Nanobody variants against a DUF3850 domain-containing protein

The target is a DUF3850 domain-containing protein, possibly just one domain of it. Its binding site spans several strands and nearby loops, mixing hydrophobic side chains with charged and polar ones.

Target sequence: MCTVHELKIGPMFFSEVLSGNKKAEFRINDREFKCGDFLMLREWEGEYTGNQFIVRITHILEVSNLVSDCSNWVMLSIEPINDQSASVKG

Starting nanobody (VHH): QLQLVESGGGLVQAGGSLRLSCTASGSTGSMGWFRQGPGKEREFVAWISSSGGRTHYADSVKGRFTISRDNAKNTLYLQMNSLKSEDTAVYYCAADAEKYDIMDVWGKGTRVTVSS

In silico complex, binder last:
């Protein structure tokens, strides 16, 4: 069974995820992220804006493999679930 | 622990309608519908916030499917109109049982088959 993780994301990064330019999330792993899980990215600018977008985690890199003293951080490779176009009004 | 029971699936002709229900054994945070077609990975269908004030849909179902919830009855709905053969799948309810923004409880699914 996969898990859906709901995360806040700033408007600038949200826009880049929607456009397909941003394909990774750098996060503290406080959620036990796993490959195959989903992220529900909810746009936040001091409050939820009402825009959200769901992506799937395809790969997880533990940052401690690259940088000392970053044991809590992961890089999540993400891809959109089909047909969530940028035409969704926000 | 929290349990989710889906119902309302069945066989329906293309162009027809079905309404799926998912009854939770207690209150939840956000909820959603996912589906898995034959030989496919589980895919997102629709999501609704805890209050019901926010929704999100996969583009393939926008304008045809409506997610809603009745928090007094702990029940999630999916109204499916203008059904197509590609909507054939097992439909799963998911919920954020502990209100920690983690939807990790799933129902066992209800099958929808759309025939011509």
């Amino acid at each position: 069974m996969c898990t859906v993780h709901e995360l806040k994301i700033g408007p600038m990064f949200f826009s880049e995820v929607l456009s397909g330019n941003k394909k990774a999330e750098f996060r503290i792993n406080d959620r036990e992220f796993k490959c195959g899980d989903f992220l529900m990215l909810r746009e936040w600018e001091g409050e939820y804006t009402g825009n959200q977008f769901i992506v799937r985690i395809t790969h997880i890199l533990e940052v401690s493999n690259l940088v000392s003293d970053c044991s809590n951080w992961v890089m999540l490779s993400i891809e959109p679930i089909n047909d969530q176009s940028a035409s969704v009004k926000g | 622990q929290l349990q989710l029971v889906e119902s309302g699936g069945g066989l329906v002709q293309a162009g027809g309608s079905l309404r799926l229900s998912c009854t939770a054994s207690g209150s939840t945070g956000s909820m959603g519908w996912f589906r898995q077609g034959p030989g496919k990975e589980r895919e997102f269908v629709a999501w609704i916030s805890s209050s019901g004030g926010r929704t999100h849909y996969a583009d393939s179902v926008k304008g045809r499917f409506t997610i809603s919830r009745d928090n007094a009855k702990n029940t999630l709905y999916l109204q499916m109109n203008s059904l197509k053969s590609e909507d054939t799948a097992v439909y799963y309810c998911a919920a954020d049982a502990e209100k920690y923004d983690i939807m990790d409880v799933w129902g066992k699914g209800t099958r929808v088959t759309v025939s011509s």

Residues are numbered sequentially along each chain, without an antibody numbering scheme. Every structure and outcome here is a computed prediction, and none is a laboratory measurement.

In the starting model, binder D101 and M103 form backbone hydrogen bonds with target E6 and V4. Binder F34, F44 and W47 cover a hydrophobic surface made of target V4, F38, M40 and I54, while binder E41 forms a salt bridge with target R56. Each design is made from the current lead, the best sequence so far, and compared with it.

1. R to S at position 54 ranks higher and becomes the current lead. The arginine rests against target G50, in a loop, whereas serine only grazes target R42, G50 and Q52. A small neutral residue may fit here more easily than a long one that brings positive charge near the target's arginine.

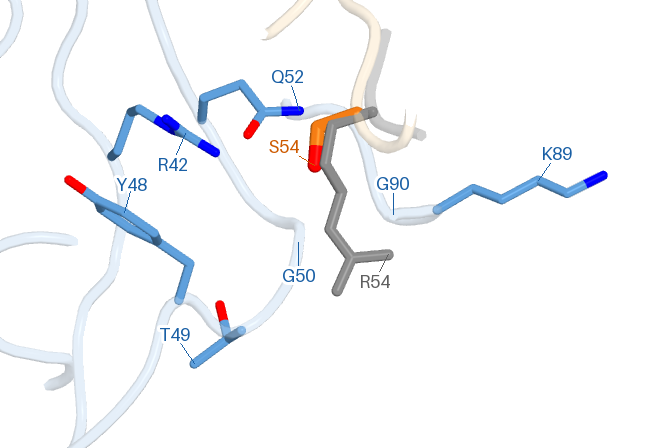
R to S at position 54 near target R42, G50 and Q52, with the old side chain gray, the new one orange and target residues blue. In every panel, a dashed line is a polar contact in that particular model; the description keeps to bonds found in a majority of the models.

2. W to Y at position 47, with H to Y at position 56, is far inferior by the score. Binder W47 lies against target E6, M40, R42 and Q52, and tyrosine trades part of that packing for hydrogen bonds to E6 and R42. Binder Y56 bonds to target N82 instead of Q84 and S87, and nearby backbone bonds rearrange. The new bonds apparently fail to compensate, though neither replacement can be blamed alone.

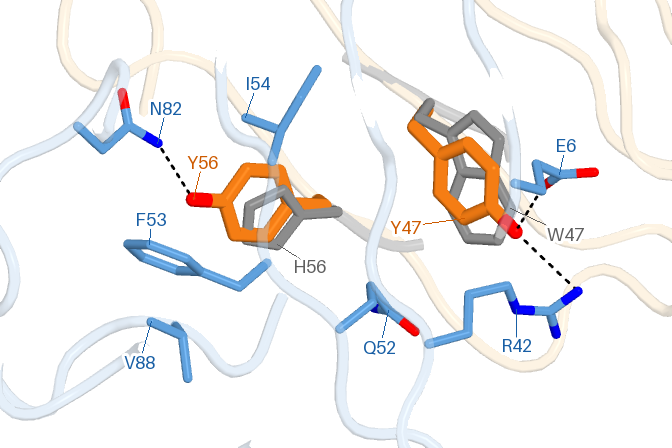
W to Y at position 47 and H to Y at position 56, with target E6, R42, Q52 and N82.

3. S to H at position 30 is expected to give a much weaker binder. Serine hydrogen-bonds to target E6, on a strand, and with histidine the nanobody has no reliably predicted placement. The ring may be too bulky to stand in for a small hydroxyl group.

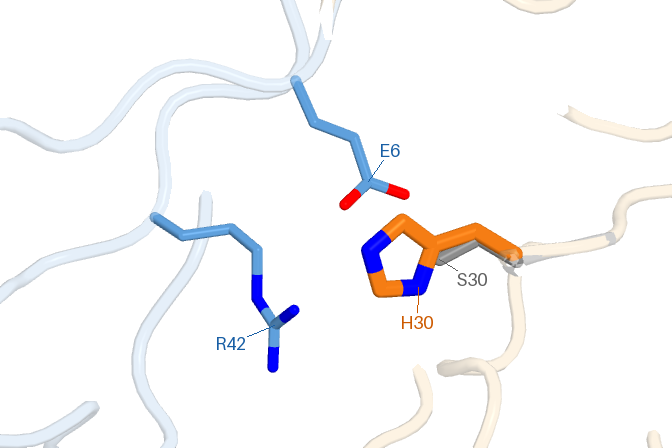
S to H at position 30, overlaid on the earlier design's pose beside target E6 and R42.

4. S to D at position 49 ranks about the same, so the current lead stays. Serine scarcely reaches target R42, while aspartate forms a salt bridge with it. The cost of stripping water from two charges may offset their attraction.

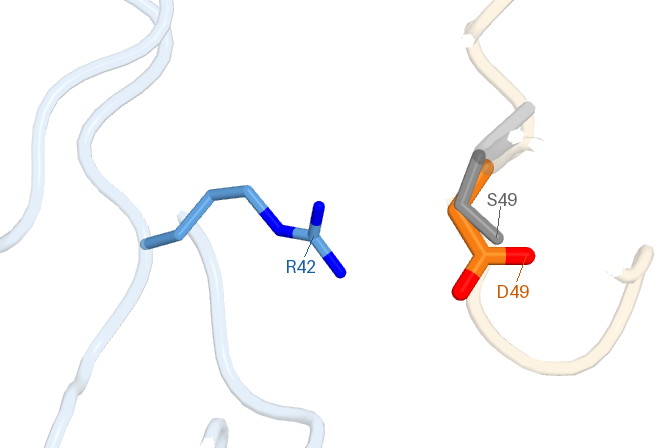
S to D at position 49, with target R42.

5. Combining W to Y at position 47 with S to Q at position 54 gives a design that ranks lower. Tyrosine again hydrogen-bonds to target E6 and R42, where tryptophan only packs. Glutamine reaches further than serine, bonding to target R42 and leaning on G50, but binder T55 loses its backbone bond to target Q52. Either replacement could be responsible.

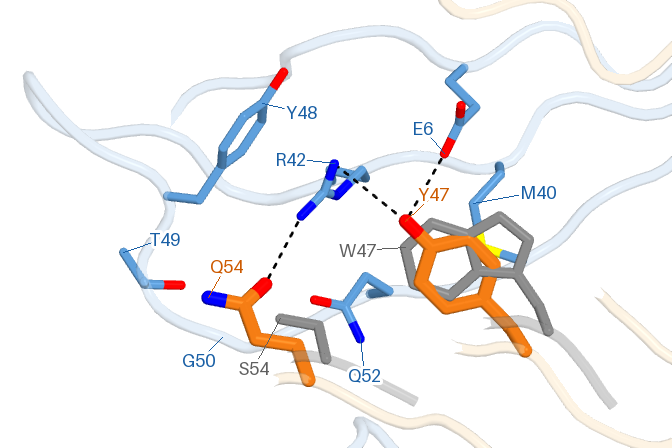
W to Y at position 47 and S to Q at position 54, among target E6, R42, G50 and Q52.

6. With M to F at position 103, the design ranks far lower. Methionine sits against target V4 and pairs with its backbone, but the phenylalanine variant cannot be placed with confidence. A rigid ring may fit poorly where the two backbones come so close.

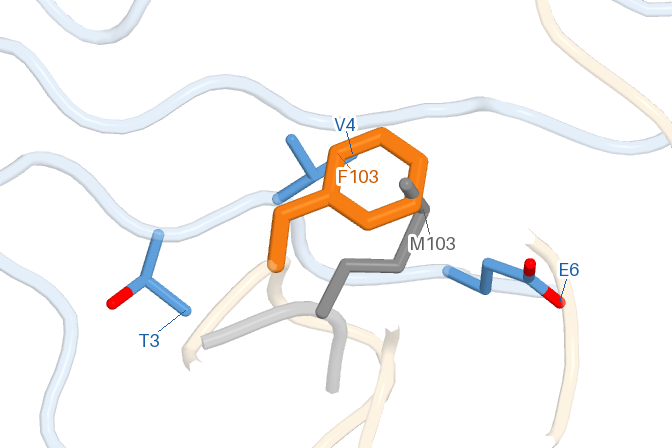
M to F at position 103, superimposed on the earlier design's pose near target T3, V4 and E6.

7. W to Y at position 47 plus D to N at position 101 is expected to make a far weaker binder. Binder D101 makes backbone bonds to target E6 and R31, but its negative charge lies close to that of E6. Asparagine would remove this repulsion, yet no dependable complex emerges. Because W47 changes too, the effect of neutralizing D101 remains unknown.

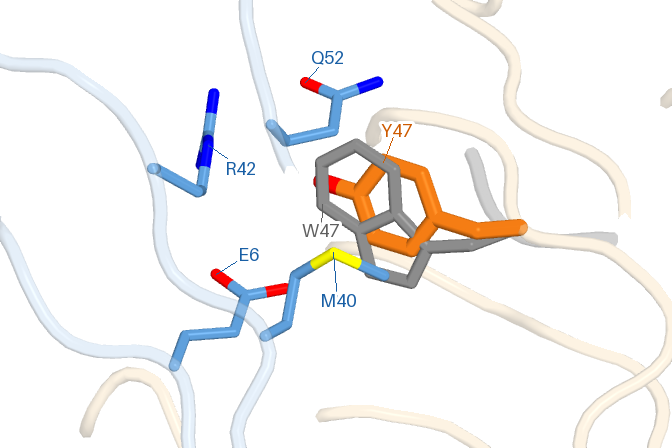
W to Y at position 47, with target E6, M40, R42 and Q52.

8. The pairing of W to D at position 47 and S to R at position 54 is far inferior by the score. Its arrangement on the target is too uncertain to read. Aspartate removes the broad ring covering target M40 and its neighbours, and arginine undoes the gain of design 1, so both plausibly contribute.

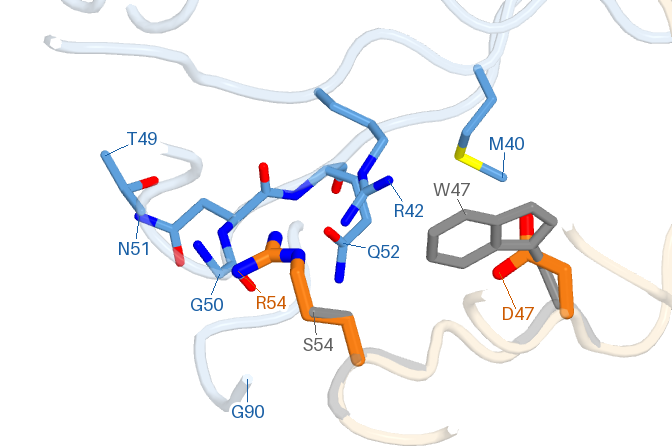
W to D at position 47 and S to R at position 54, laid onto the earlier design's pose by target M40, R42, G50 and Q52.

9. G to Q at position 53 leaves the ranking essentially unchanged and is not kept. Neither residue holds a lasting contact with the target, which probably explains why the added side chain matters so little.

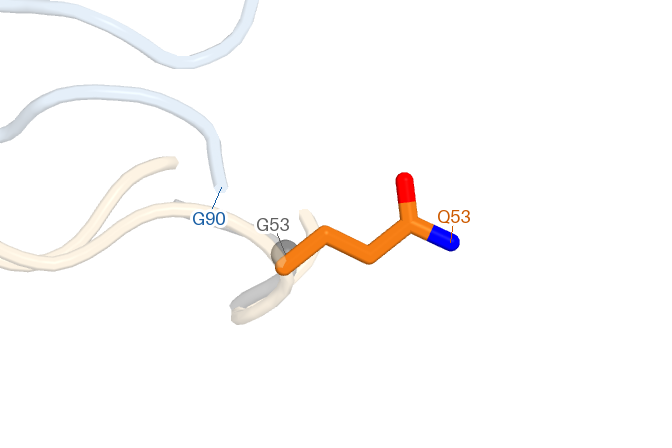
G to Q at position 53, with target G90.

10. S to T at position 30 ranks far lower. Threonine retains the hydroxyl that serine offers target E6, yet the model finds no trustworthy placement. Together with design 3, this suggests a spot too tight even for an extra methyl group.

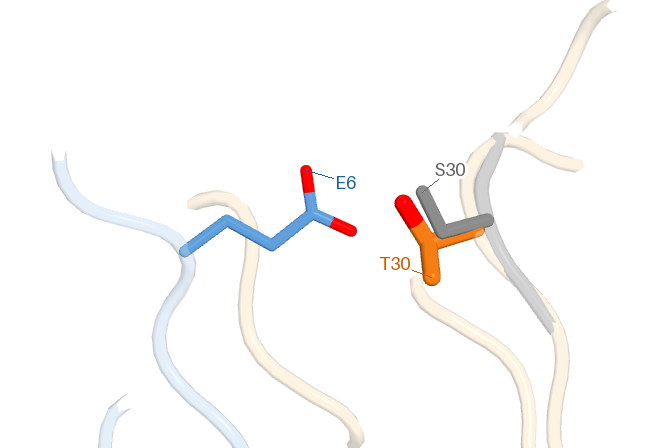
S to T at position 30, overlaid on the earlier design's pose next to target E6.

11. A much weaker binder is expected from M to L at position 103. The predicted complex is too doubtful to show whether methionine's contacts with target V4 survive. Leucine and phenylalanine are both hydrophobic, so what matters may be methionine's flexible, unbranched shape.

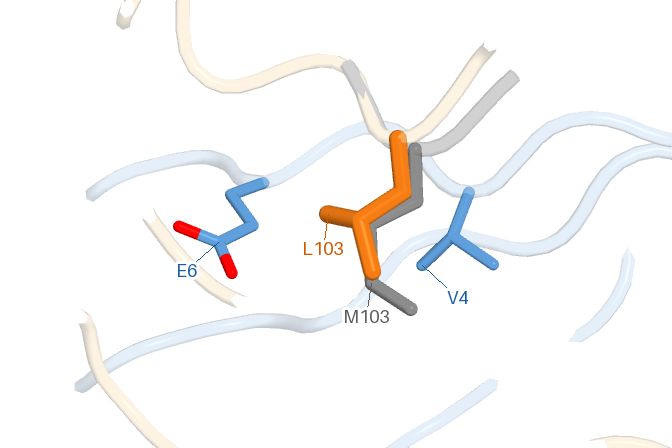
M to L at position 103, with target V4 and E6.

12. S to D at position 49, together with H to L at position 56, is superior by the score, and both enter the current lead. Aspartate again turns a faint contact with target R42 into a salt bridge. Leucine gives up histidine's hydrogen bonds to target Q84 and S87 and settles against the strand residues M40, Q52, F53 and I54. Since D49 alone changes little in design 4, leucine's nonpolar packing is the likelier source of the gain, though the two may cooperate.

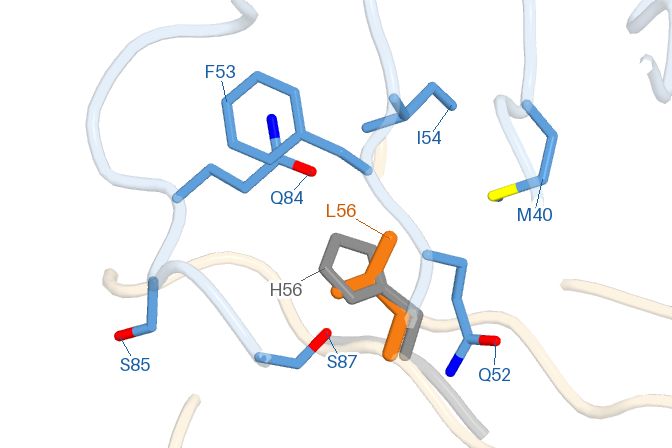
H to L at position 56, with target M40, Q52, F53, I54 and Q84.

13. D to A at position 49 with L to H at position 56 ranks lower. Alanine cannot keep the salt bridge to target R42. Histidine regains its bonds to target Q84 and S87 but lacks leucine's contact with F53. The result agrees with design 12 without separating the two positions.

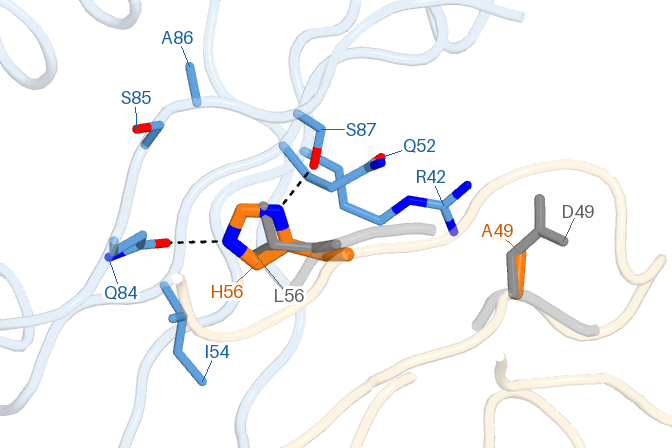
D to A at position 49 and L to H at position 56, near target R42, Q52, Q84 and S87.

14. The design with S to T at position 54 is inferior by the score. Threonine presses against target G50, which serine only brushes. The starting arginine does the same and also trails serine, so this target loop seems to favor less bulk beside it.

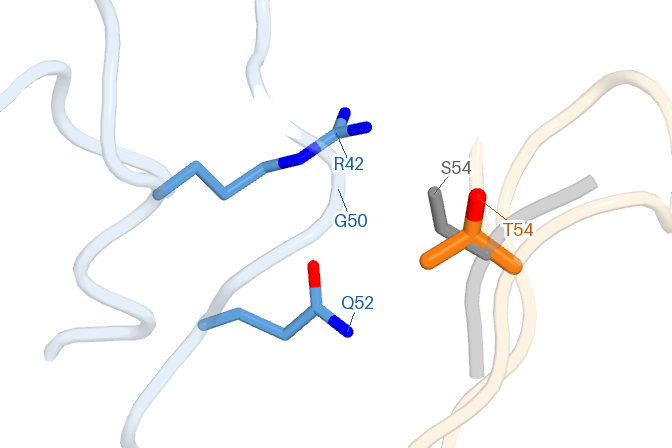
S to T at position 54, with target R42, G50 and Q52.

15. M to F at position 103, now alongside binder D49 and L56, again ranks far lower. Methionine's fit against target V4 gives way to a complex that cannot be modelled reliably. Gains elsewhere apparently do not make up for a ring here.

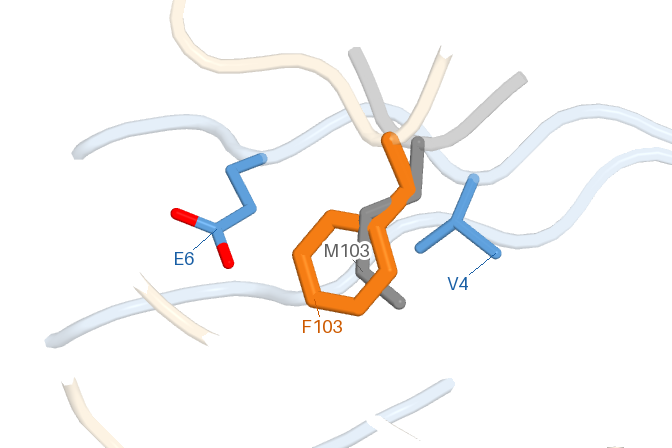
M to F at position 103, beside target V4 and E6.

16. L to N at position 56 is expected to yield a far weaker binder. Asparagine still touches target M40 and bonds to the backbone of S85, but loses leucine's packing with Q52, F53 and I54. The two side chains are similar in size, which points to polarity as the problem.

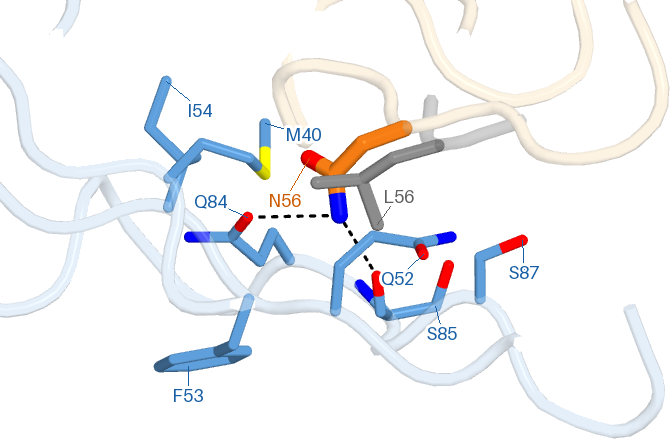
L to N at position 56, with target M40, Q52, F53, I54 and S85.

17. L to D at position 56 is far inferior by the score. Of leucine's packing partners, only target Q52 remains, and binder D59 loses its hydrogen bonds to target S85. A charge is probably costly against this largely nonpolar patch.

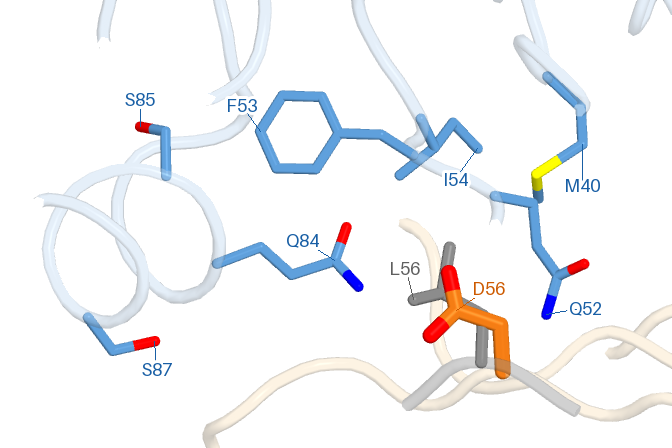
L to D at position 56, among target M40, Q52, F53, I54 and S85.

18. Y to R at position 100 ranks higher and is carried forward. Both side chains make only glancing contact with target R31, so the contacts do not explain the gain.

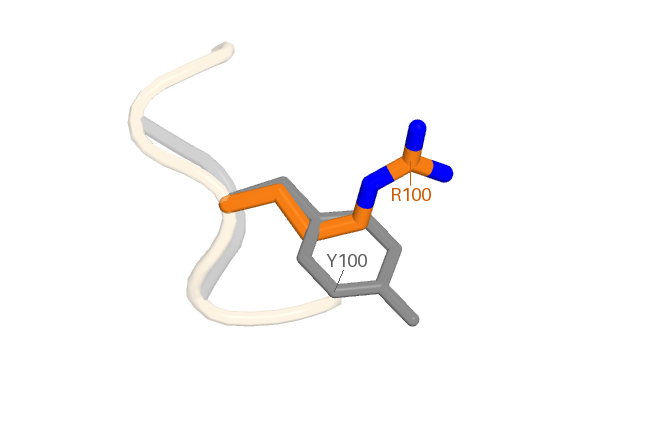
Y to R at position 100, with no target residue near enough to be drawn.

Design 18 is the best overall and ranks far higher than the start. It carries R to S at position 54, S to D at position 49, H to L at position 56 and Y to R at position 100.

Final nanobody: QLQLVESGGGLVQAGGSLRLSCTASGSTGSMGWFRQGPGKEREFVAWIDSSGGSTLYADSVKGRFTISRDNAKNTLYLQMNSLKSEDTAVYYCAADAEKRDIMDVWGKGTRVTVSS

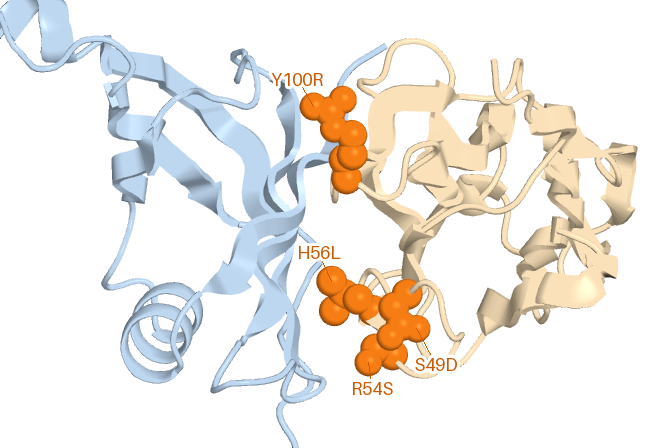
The whole final complex, with the target pale blue, the binder pale orange and side chains that differ from the start as orange spheres.

The predictions favor a binder that pairs its backbone with the target's first strand and covers the adjoining hydrophobic surface. Binder D101 and M103 provide the pairing, while F34, F44, W47 and L56 provide the cover. Binder W106 against target M1 and C2, E41 against target R56, and D59 against the target loop from D83 to S85 add further contacts, though none of these three is varied.

Among the binder positions that are varied, the predictions prefer flexible methionine at 103, nonpolar leucine at 56, and small serines at 30 and 54. Tryptophan is the safest choice at 47, although its alternatives appear only alongside other replacements. Aspartate at 49 complements target R42 but brings no clear gain alone, and arginine at 100 is favored for reasons the contacts leave open.

They disfavor extra bulk at 30 or 54, phenylalanine or leucine at 103, and a polar or charged side chain in place of L56. On this target, trading hydrophobic packing for hydrogen bonds tends to lower a design's predicted standing.